# Designing a minibinder against Glr2609

The target is the Glr2609 protein from Gloeobacter.

Target sequence: MRVFLDTNIVVSGVITPNGSPGRILHALRERRFELVSCVELAEEIVSVFGRPKIRQRYPHAVEALEQILALLLSETSMVVCQAGPLPTISDPADAVLLARAAAGGADYFVSGDKSDLLALDMYQNIKIVSAVQFLEILGENPVS

Starting binder: SMKELLLLLAALRKVGDLIKEMGADDSIIDIEEDGDEFEVTSENEELIERTEEILEEYKEAVR

This is the structural model for those sequences.
């Protein structure tokens, strides 16, 4: 089972490990699914953590960024740039991520709180799910 | 380390730029790190070869 995790899932899973995103990252570390990712997602995270307000709000931001990059760049299938049709959705960055998930052969795209993506339900052969829905697919209980 | 991870990300961006330079925009390449080695998968054999060169440069930079 190949799974693409939205930026917010990866970030939230590292910063707040006890929620649904954190449980998904735990399942990844137990090799319960294969992670598909892309350069664009990793670059977005570096950009976000470079913002002064983010670094001030999260005093361990550098440590968190290192953990996130290690997760994404080690033992993960990284899809590198190709041209192709982008889905029609409001956020151009999300459109790129979904296109990379398709190019990487993802079965699931796990979206955070992005109603536009979840409303699509499917993109090509990819099922778009919330973090709670994905935990249910893995046979986990919802976050208590 | 953060430096090594940022250098790896820069190497992967270099691969993306390579795809455009070669005019191979419809090519897909998967790169997976396994220990000290990289597994590079694509239907484009020239892209595999040149990507491996970029990754070797990365490995030299972090040694």
């Amino acid at each position: 089972m190949r799974v693409f995790l939205d930026t917010n899932i990866v970030v939230s899973g590292v910063i707040t490990p006890n929620g649904s995103p954190g449980r998904i990252l735990h399942a990844l570390r137990e090799r319960r699914f294969e992670l598909v990712s892309c350069v664009e997602l990793a670059e977005e995270i570096v950009s976000v953590f470079g913002r002064p307000k983010i670094r001030q709000r999260y005093p361990h931001a550098v440590e968190a960024l290192e953990q996130i990059l290690a997760l994404l760049l080690s033992e993960t299938s990284m899809v590198v740039c190709q041209a192709g049709p982008l889905p029609t959705i409001s956020d151009p960055a999300d459109a790129v991520l979904l296109a990379r998930a398709a190019a990487g052969g993802a079965d699931y795209f796990v979206s955070g709180d992005k109603s536009d993506l979840l409303a699509l339900d499917m993109y090509q052969n990819i099922k778009i799910v919330s973090a709670v829905q994905f935990l249910e697919i893995l046979g986990e209980n919802p976050v208590s | 380390s953060m430096k090594e991870l940022l250098l790896l990300l820069a190497a992967l961006r270099k691969v993306g730029d390579l795809i455009k330079e070669m005019g191979a925009d419809d090519s897909i390449i998967d790169i997976e790190e396994d220990g000290d080695e990289f597994e590079v998968t694509s239907e484009n054999e020239e892209l595999i070869e040149r990507t491996e060169e970029i990754l070797e440069e990365y490995k030299e930079a972090v040694r």

All structures and effects on binding here are estimates from computer prediction, not measured results.

## The binder's first helix and first strand

Problem: In the starting binder, our first reference, strand residues I29 and I31 form backbone hydrogen bonds with target V80 and M78, respectively, and I29 also rests against V80. Tell me what I to R at position 29 and I to T at position 31 do to predicted affinity.

Solution: They lower it sharply, and the binder no longer has a reliable pose. Polar side chains may suit this hydrophobic stretch poorly, though neither substitution is tested alone.

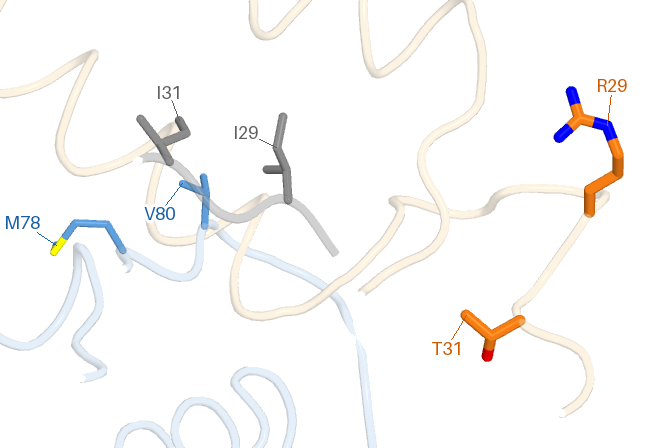
I to R at position 29 and I to T at position 31, overlaid on the earlier pose near target M78 and V80, with old side chains gray, new ones orange and target residues blue. The close-ups each come from a single predicted structure, whose polar contacts are dashed; a bond that most other predictions lack is treated as absent in the text.

Problem: Binder helix residue I19 lies against target V80 and C81, while D36, on the second strand, has no consistent contact. Are I to V at position 19 and D to I at position 36 harmful or helpful?

Solution: Very helpful, the prediction says, and this design becomes the reference. Contacts at those positions hardly change, but the first strand slides along the target: binder S27 now pairs with V80, I29 pairs with M78, and I31 reaches L73. This new register may explain the gain, though its cause is unclear.

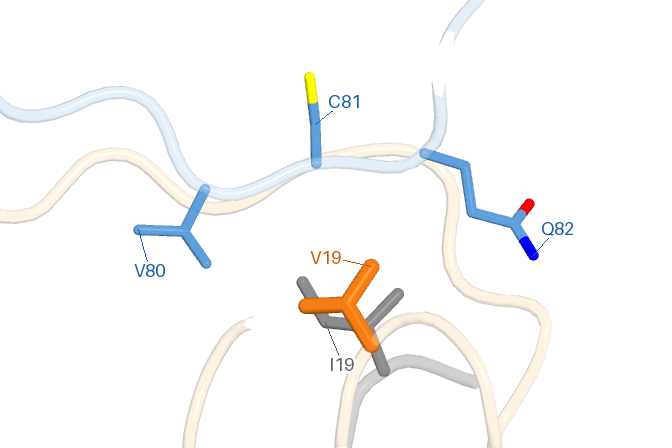
I to V at position 19, beside target V80, C81 and Q82.

Problem: Binder helix residue L12 contacts target M78, and loop residue G35 grazes L73. With L to A at position 12 and G to H at position 35, how would the binder fare?

Solution: Likely far worse than the reference, with no dependable pose predicted. Alanine may leave a hydrophobic gap beside M78, and histidine may restrict a loop that needs glycine's flexibility.

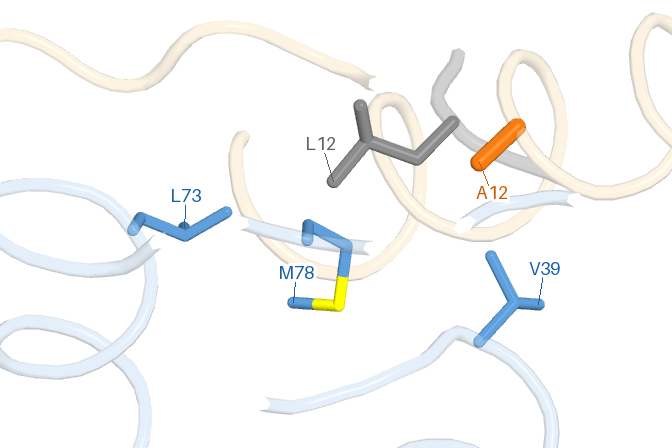
L to A at position 12, near target V39, L73 and M78.

Problem: On the binder helix, L9 meets target A42 and E43, and V15 meets V80. Do L to M at position 9 and V to L at position 15 bring about stronger binding?

Solution: No, predicted binding weakens greatly. Methionine additionally reaches target V46 and L69, but L15 only skims V80, and binder M2 loses V62. The longer side chains may unseat the helix.

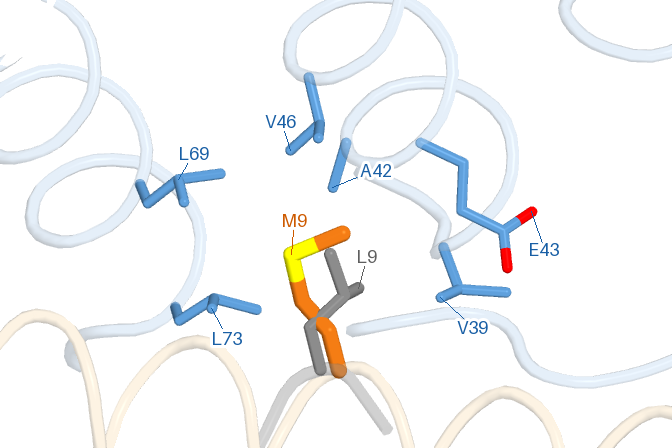
L to M at position 9, among target A42, E43, V46 and L69.

Problem: Binder S1 brushes target E66, and strand residue I28 leans on S77. Is the design with S to L at position 1 and I to T at position 28 a tighter or looser binder?

Solution: Much looser, as modelled. L1 stays marginal, T28 contacts target V79 instead of S77, and binder D26 gains A103. These shifts do not clearly explain the loss.

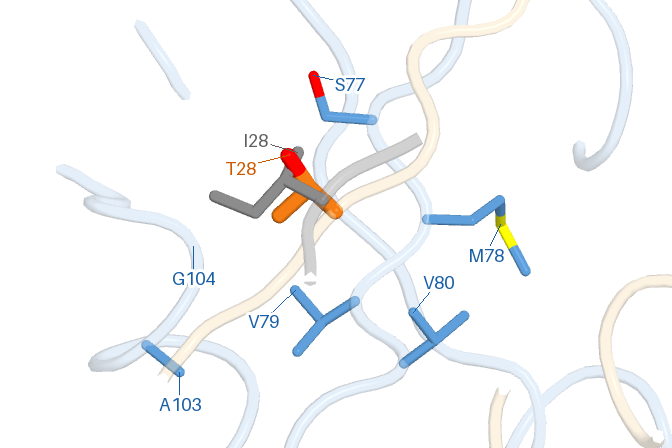
I to T at position 28, near target S77 and V79.

Problem: Binder helix residue V15 sits against target V80, which G16 scarcely reaches. Tell me what V to T at position 15 and G to K at position 16 do to affinity.

Solution: They lower predicted affinity substantially. K16 contacts target V39 and V80 and forms a salt bridge with E43, but T15 has no lasting contact and binder R13 loses V39. Losing valine's hydrophobic fit plausibly outweighs the new bridge.

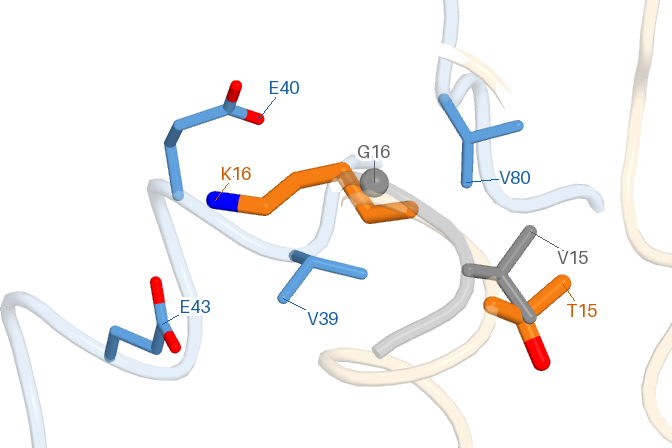
V to T at position 15 and G to K at position 16, near target V39, E43 and V80.

## The start of the helix and the strand's ends

Problem: Binder M2, at the start of the helix, touches target V62, L65 and E66, with a backbone hydrogen bond to E66. Loop residue A24 grazes Q82. Are M to S at position 2 and A to V at position 24 harmful or helpful?

Solution: Harmful, according to the prediction. S2 keeps the backbone bond and hydrogen-bonds to E66 through its side chain, but loses methionine's packing, while V24 stays peripheral. Serine may be too short to cover this surface.

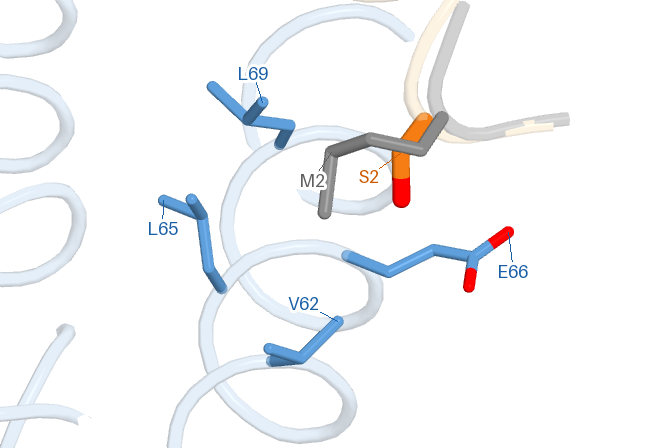
M to S at position 2, near target V62, L65 and E66.

Problem: Binder M2 covers target V62, L65 and E66. On the strand, S27 pairs with V80 and E32 brushes E75. How would the binder fare with M to K at position 2, S to I at position 27 and E to R at position 32?

Solution: Likely on par with the reference in predicted binding, so the reference stays. K2 retains only E66, I27 adds side-chain contact with V80, and R32 remains marginal. Binder D34 and G35 gain backbone bonds to target S74. Gains and losses may cancel.

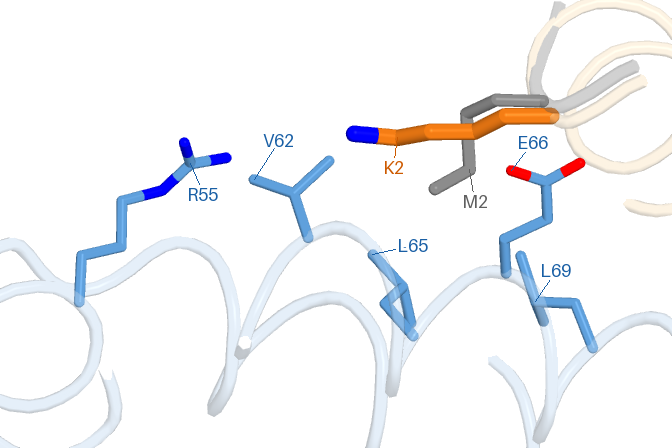
M to K at position 2, near target V62, L65 and E66.

Problem: Binder strand residue I31 nestles against target L73 and M78 and pairs with T76, loop residue E33 skims E75, and M2 contacts V62, L65 and E66. Do M to L at position 2, I to V at position 31 and E to M at position 33 strengthen binding?

Solution: No, computed binding is far weaker. L2 loses V62 and the backbone bond to E66. M33 reaches L73, but V31 makes only glancing contacts and loses its pairing. Valine may be too small to anchor the strand.

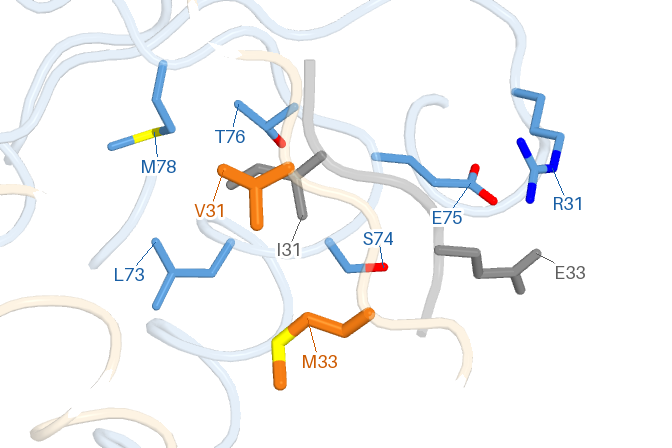
I to V at position 31 and E to M at position 33, near target L73, T76 and M78.

## The middle of the interface

Problem: Binder helix residue R13 touches target V39 and forms a salt bridge with E43. I29 pairs with M78, and I31 engages L73, M78 and T76. Is the design with R to K at position 13, I to M at position 29 and I to T at position 31 tighter or looser?

Solution: Far looser, by prediction. K13 keeps the bridge but loses V39, and M29 stays paired while reaching V80. T31 contacts L73 and hydrogen-bonds to its backbone, but loses M78 and T76. Position 31 again seems to need isoleucine's hydrophobic bulk, although it never changes alone.

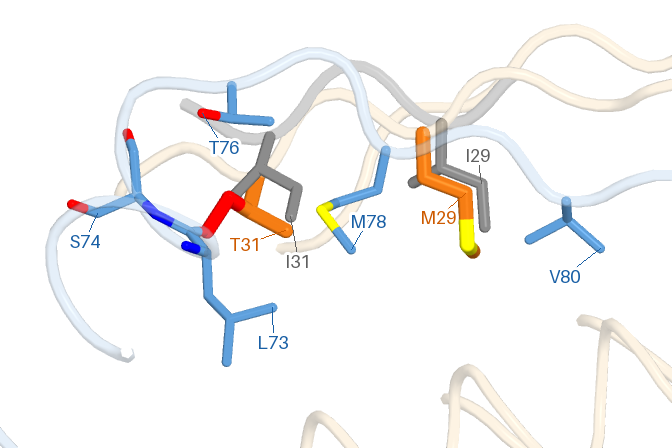
I to M at position 29 and I to T at position 31, near target L73, T76, M78 and V80.

Problem: Binder S1 grazes target E66, and L12 rests on M78. Tell me what S to K at position 1 and L to Y at position 12 do to affinity.

Solution: They lower computed affinity by a large margin. K1 stays peripheral. Y12 spans target V39, L73 and M78, but binder I31 loses M78 and its pairing with T76. The ring probably crowds the strand away.

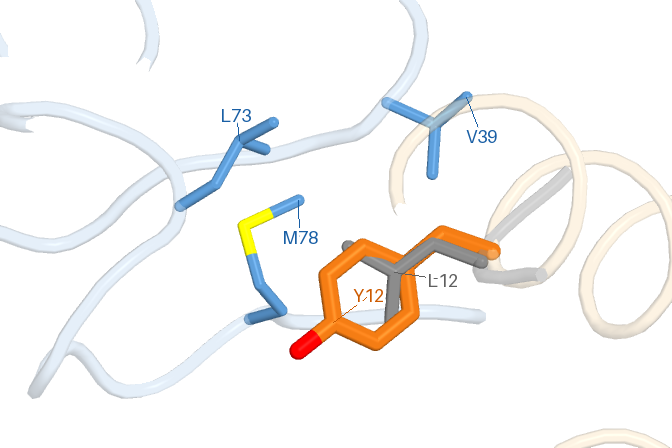
L to Y at position 12, among target V39, L73 and M78.

Problem: Binder strand residue I28 touches target S77, to which D30 hydrogen-bonds. Are I to Y at position 28 and D to L at position 30 harmful or helpful?

Solution: Harmful, in the model. Y28 moves to target V79, and L30 touches S77 but has no polar side chain to bond with it. That lost bond may contribute.

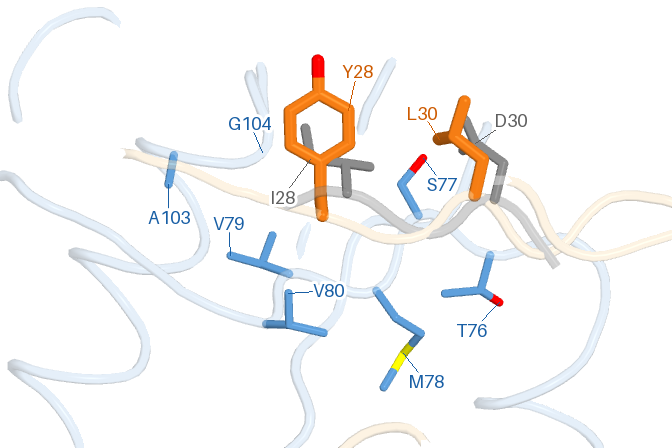
I to Y at position 28 and D to L at position 30, near target S77 and V79.

Problem: Binder G16 skims target V80, strand residue D26 contacts C81, and S27 pairs with V80. How would the binder fare with G to K at position 16, D to L at position 26 and S to V at position 27?

Solution: Better, as predicted, and this design becomes the reference. K16 forms salt bridges with target E40 and E43 and touches V80, L26 keeps C81, and V27 adds side-chain contact with V80. Binder D34 and G35 gain backbone bonds to S74, while L9 loses E43 and R13 loses V39. Charge pairing and hydrophobic cover may both help. Lysine's earlier appearance came with T15, which suggests that threonine was the liability there.

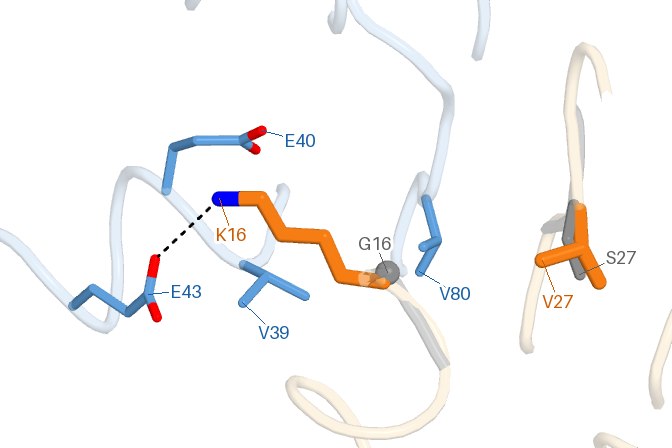
G to K at position 16 and S to V at position 27, near target E40, E43 and V80.

## The helix flank, the strand and its loops

Problem: Binder helix residue L5 contacts target E66, L69, A70 and L73, L8 contacts L73, and A24 brushes Q82. Do L to N at position 5, L to M at position 8 and A to V at position 24 strengthen binding?

Solution: No, predicted binding roughly matches the reference, which stays. N5 keeps L69 and L73, M8 keeps L73, and V24 remains marginal. Position 5's contacts with E66 and A70 may be dispensable.

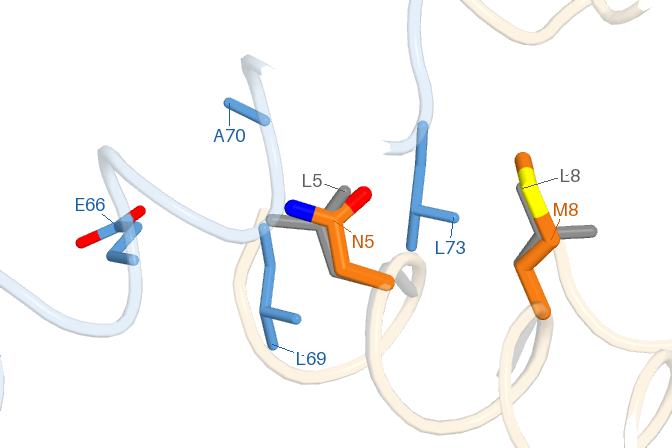
L to N at position 5 and L to M at position 8, near target E66, L69, A70 and L73.

Problem: Binder loop residue D25 grazes target V80, C81 and Q82, while V27 and I29 pair with V80 and M78, respectively. Is the design with D to Y at position 25, V to F at position 27 and I to Y at position 29 tighter or looser?

Solution: Much looser, in the prediction. Y25 finds target C81 and A103, F27 finds V79 and G104, and Y29 finds S77. Positions 27 and 29 lose their backbone pairing, and binder L26 pairs with V80 instead. The rings apparently force the strand out of register.

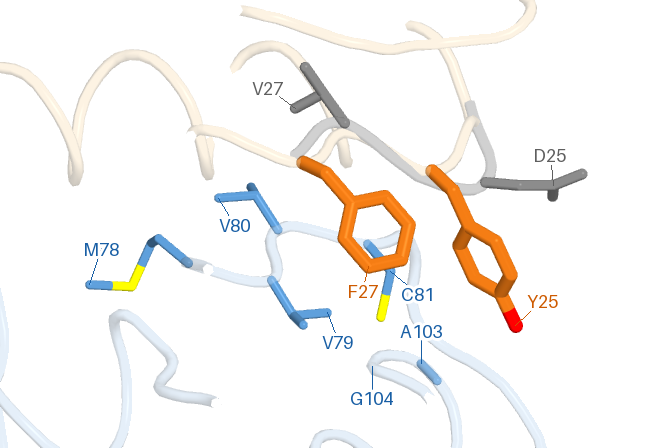
D to Y at position 25 and V to F at position 27 near target V79, C81, A103 and G104, with the old binder overlaid on the new pose.

Problem: Binder D30 hydrogen-bonds to target S77, and loop residues D34 and G35 bond to the backbone of S74. Tell me what D to T at position 30, D to Q at position 34 and G to K at position 35 do to affinity.

Solution: They lower modelled affinity. T30 preserves the bond to S77, but Q34 and K35 lose hold of S74. Aspartate and glycine favor tight turns, so replacing them may reshape the loop.

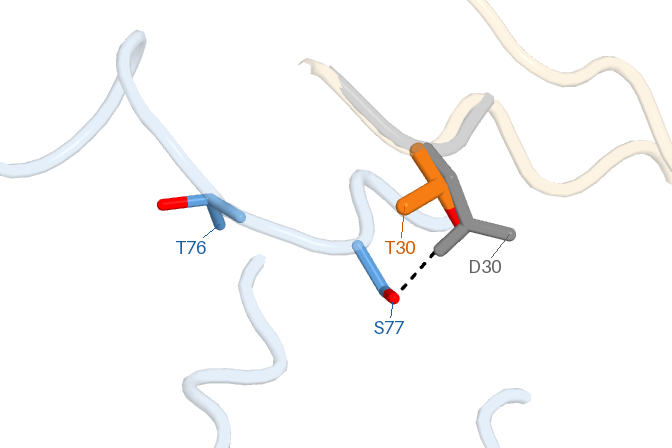
D to T at position 30, beside target T76 and S77.

Problem: Binder S1 brushes target E66, and L8 lies against L73. Are S to M at position 1 and L to I at position 8 harmful or helpful?

Solution: Predicted to be harmful. M1 now contacts E66 and I8 keeps L73, but binder L9 loses A42 and G35 loses its bond to S74. Isoleucine, branched close to the backbone, may fit the helix less comfortably than leucine or methionine.

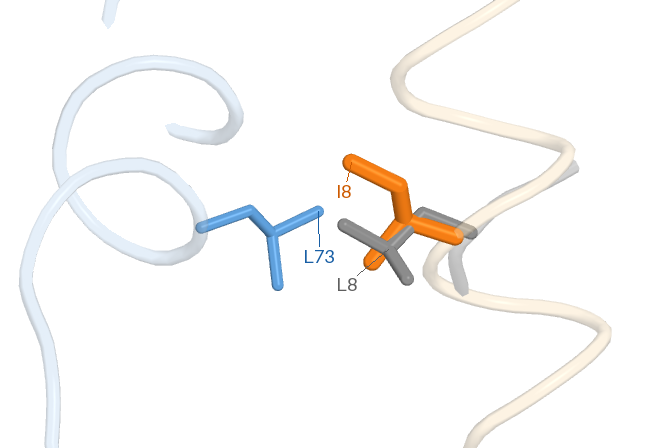
L to I at position 8, beside target L73.

Problem: Binder D25 lightly touches target V80, C81 and Q82, and I28 now only skims S77, M78, A103 and G104. How would the binder fare with D to S at position 25 and I to H at position 28?

Solution: Likely worse than the reference, by prediction. S25 stays marginal, and H28 settles against G104. The contacts offer no clear reason, though isoleucine may support the strand's shape better.

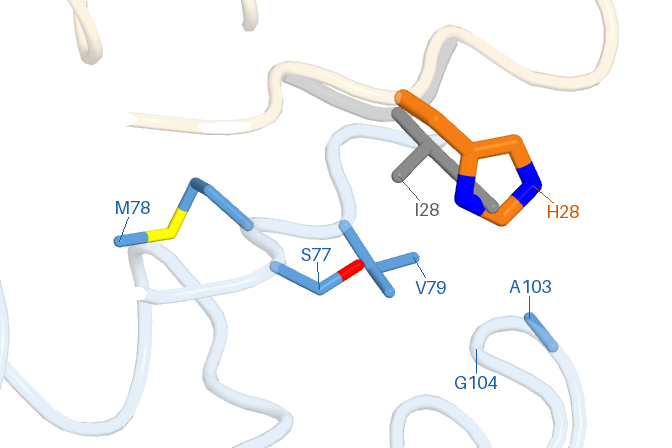
I to H at position 28, near target S77, A103 and G104.

## The whole interface

The best design carries G to K at position 16, I to V at position 19, D to L at position 26, S to V at position 27 and D to I at position 36. It is predicted to bind far better than the starting binder, with a confidently modelled interface.

Final binder: SMKELLLLLAALRKVKDLVKEMGADLVIIDIEEDGIEFEVTSENEELIERTEEILEEYKEAVR

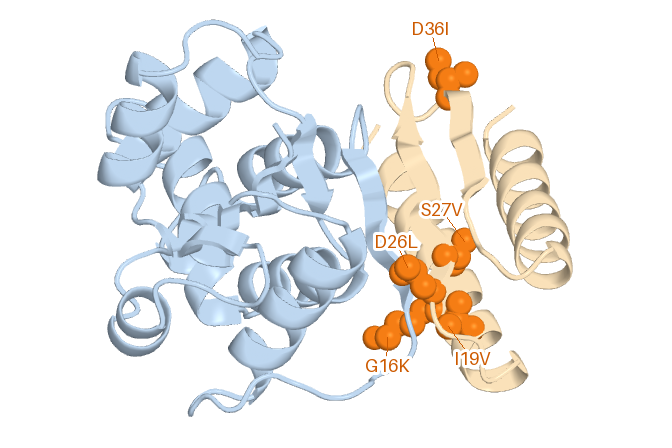
The final complex, with the target pale blue, the binder pale orange and side chains that differ from the start as orange spheres.

The predictions favor a binder strand paired along the target's strand edge, with binder V27 opposite V80, I29 opposite M78 and I31 opposite T76. Position 31 appears to need isoleucine's bulk against target L73 and M78. The favored designs also keep isoleucine at position 28, a hydrogen bond from position 30 to target S77, and the D34–G35 loop against S74.

On the binder helix, they favor moderately sized hydrophobic side chains: L12 against target M78, V15 against V80 and V19 against C81, with L8 and L9 beside L73 and A42. Positive residues at positions 13 and 16 complement the target's acidic E40 and E43. Positions 2 and 5 tolerate some change.

Since substitutions always come in groups, individual roles remain inferences. The predictions argue against aromatic rings at positions 12, 27 and 29, smaller or polar residues at 12, 15 and 31, and extra contacts gained at the expense of the strand pairing.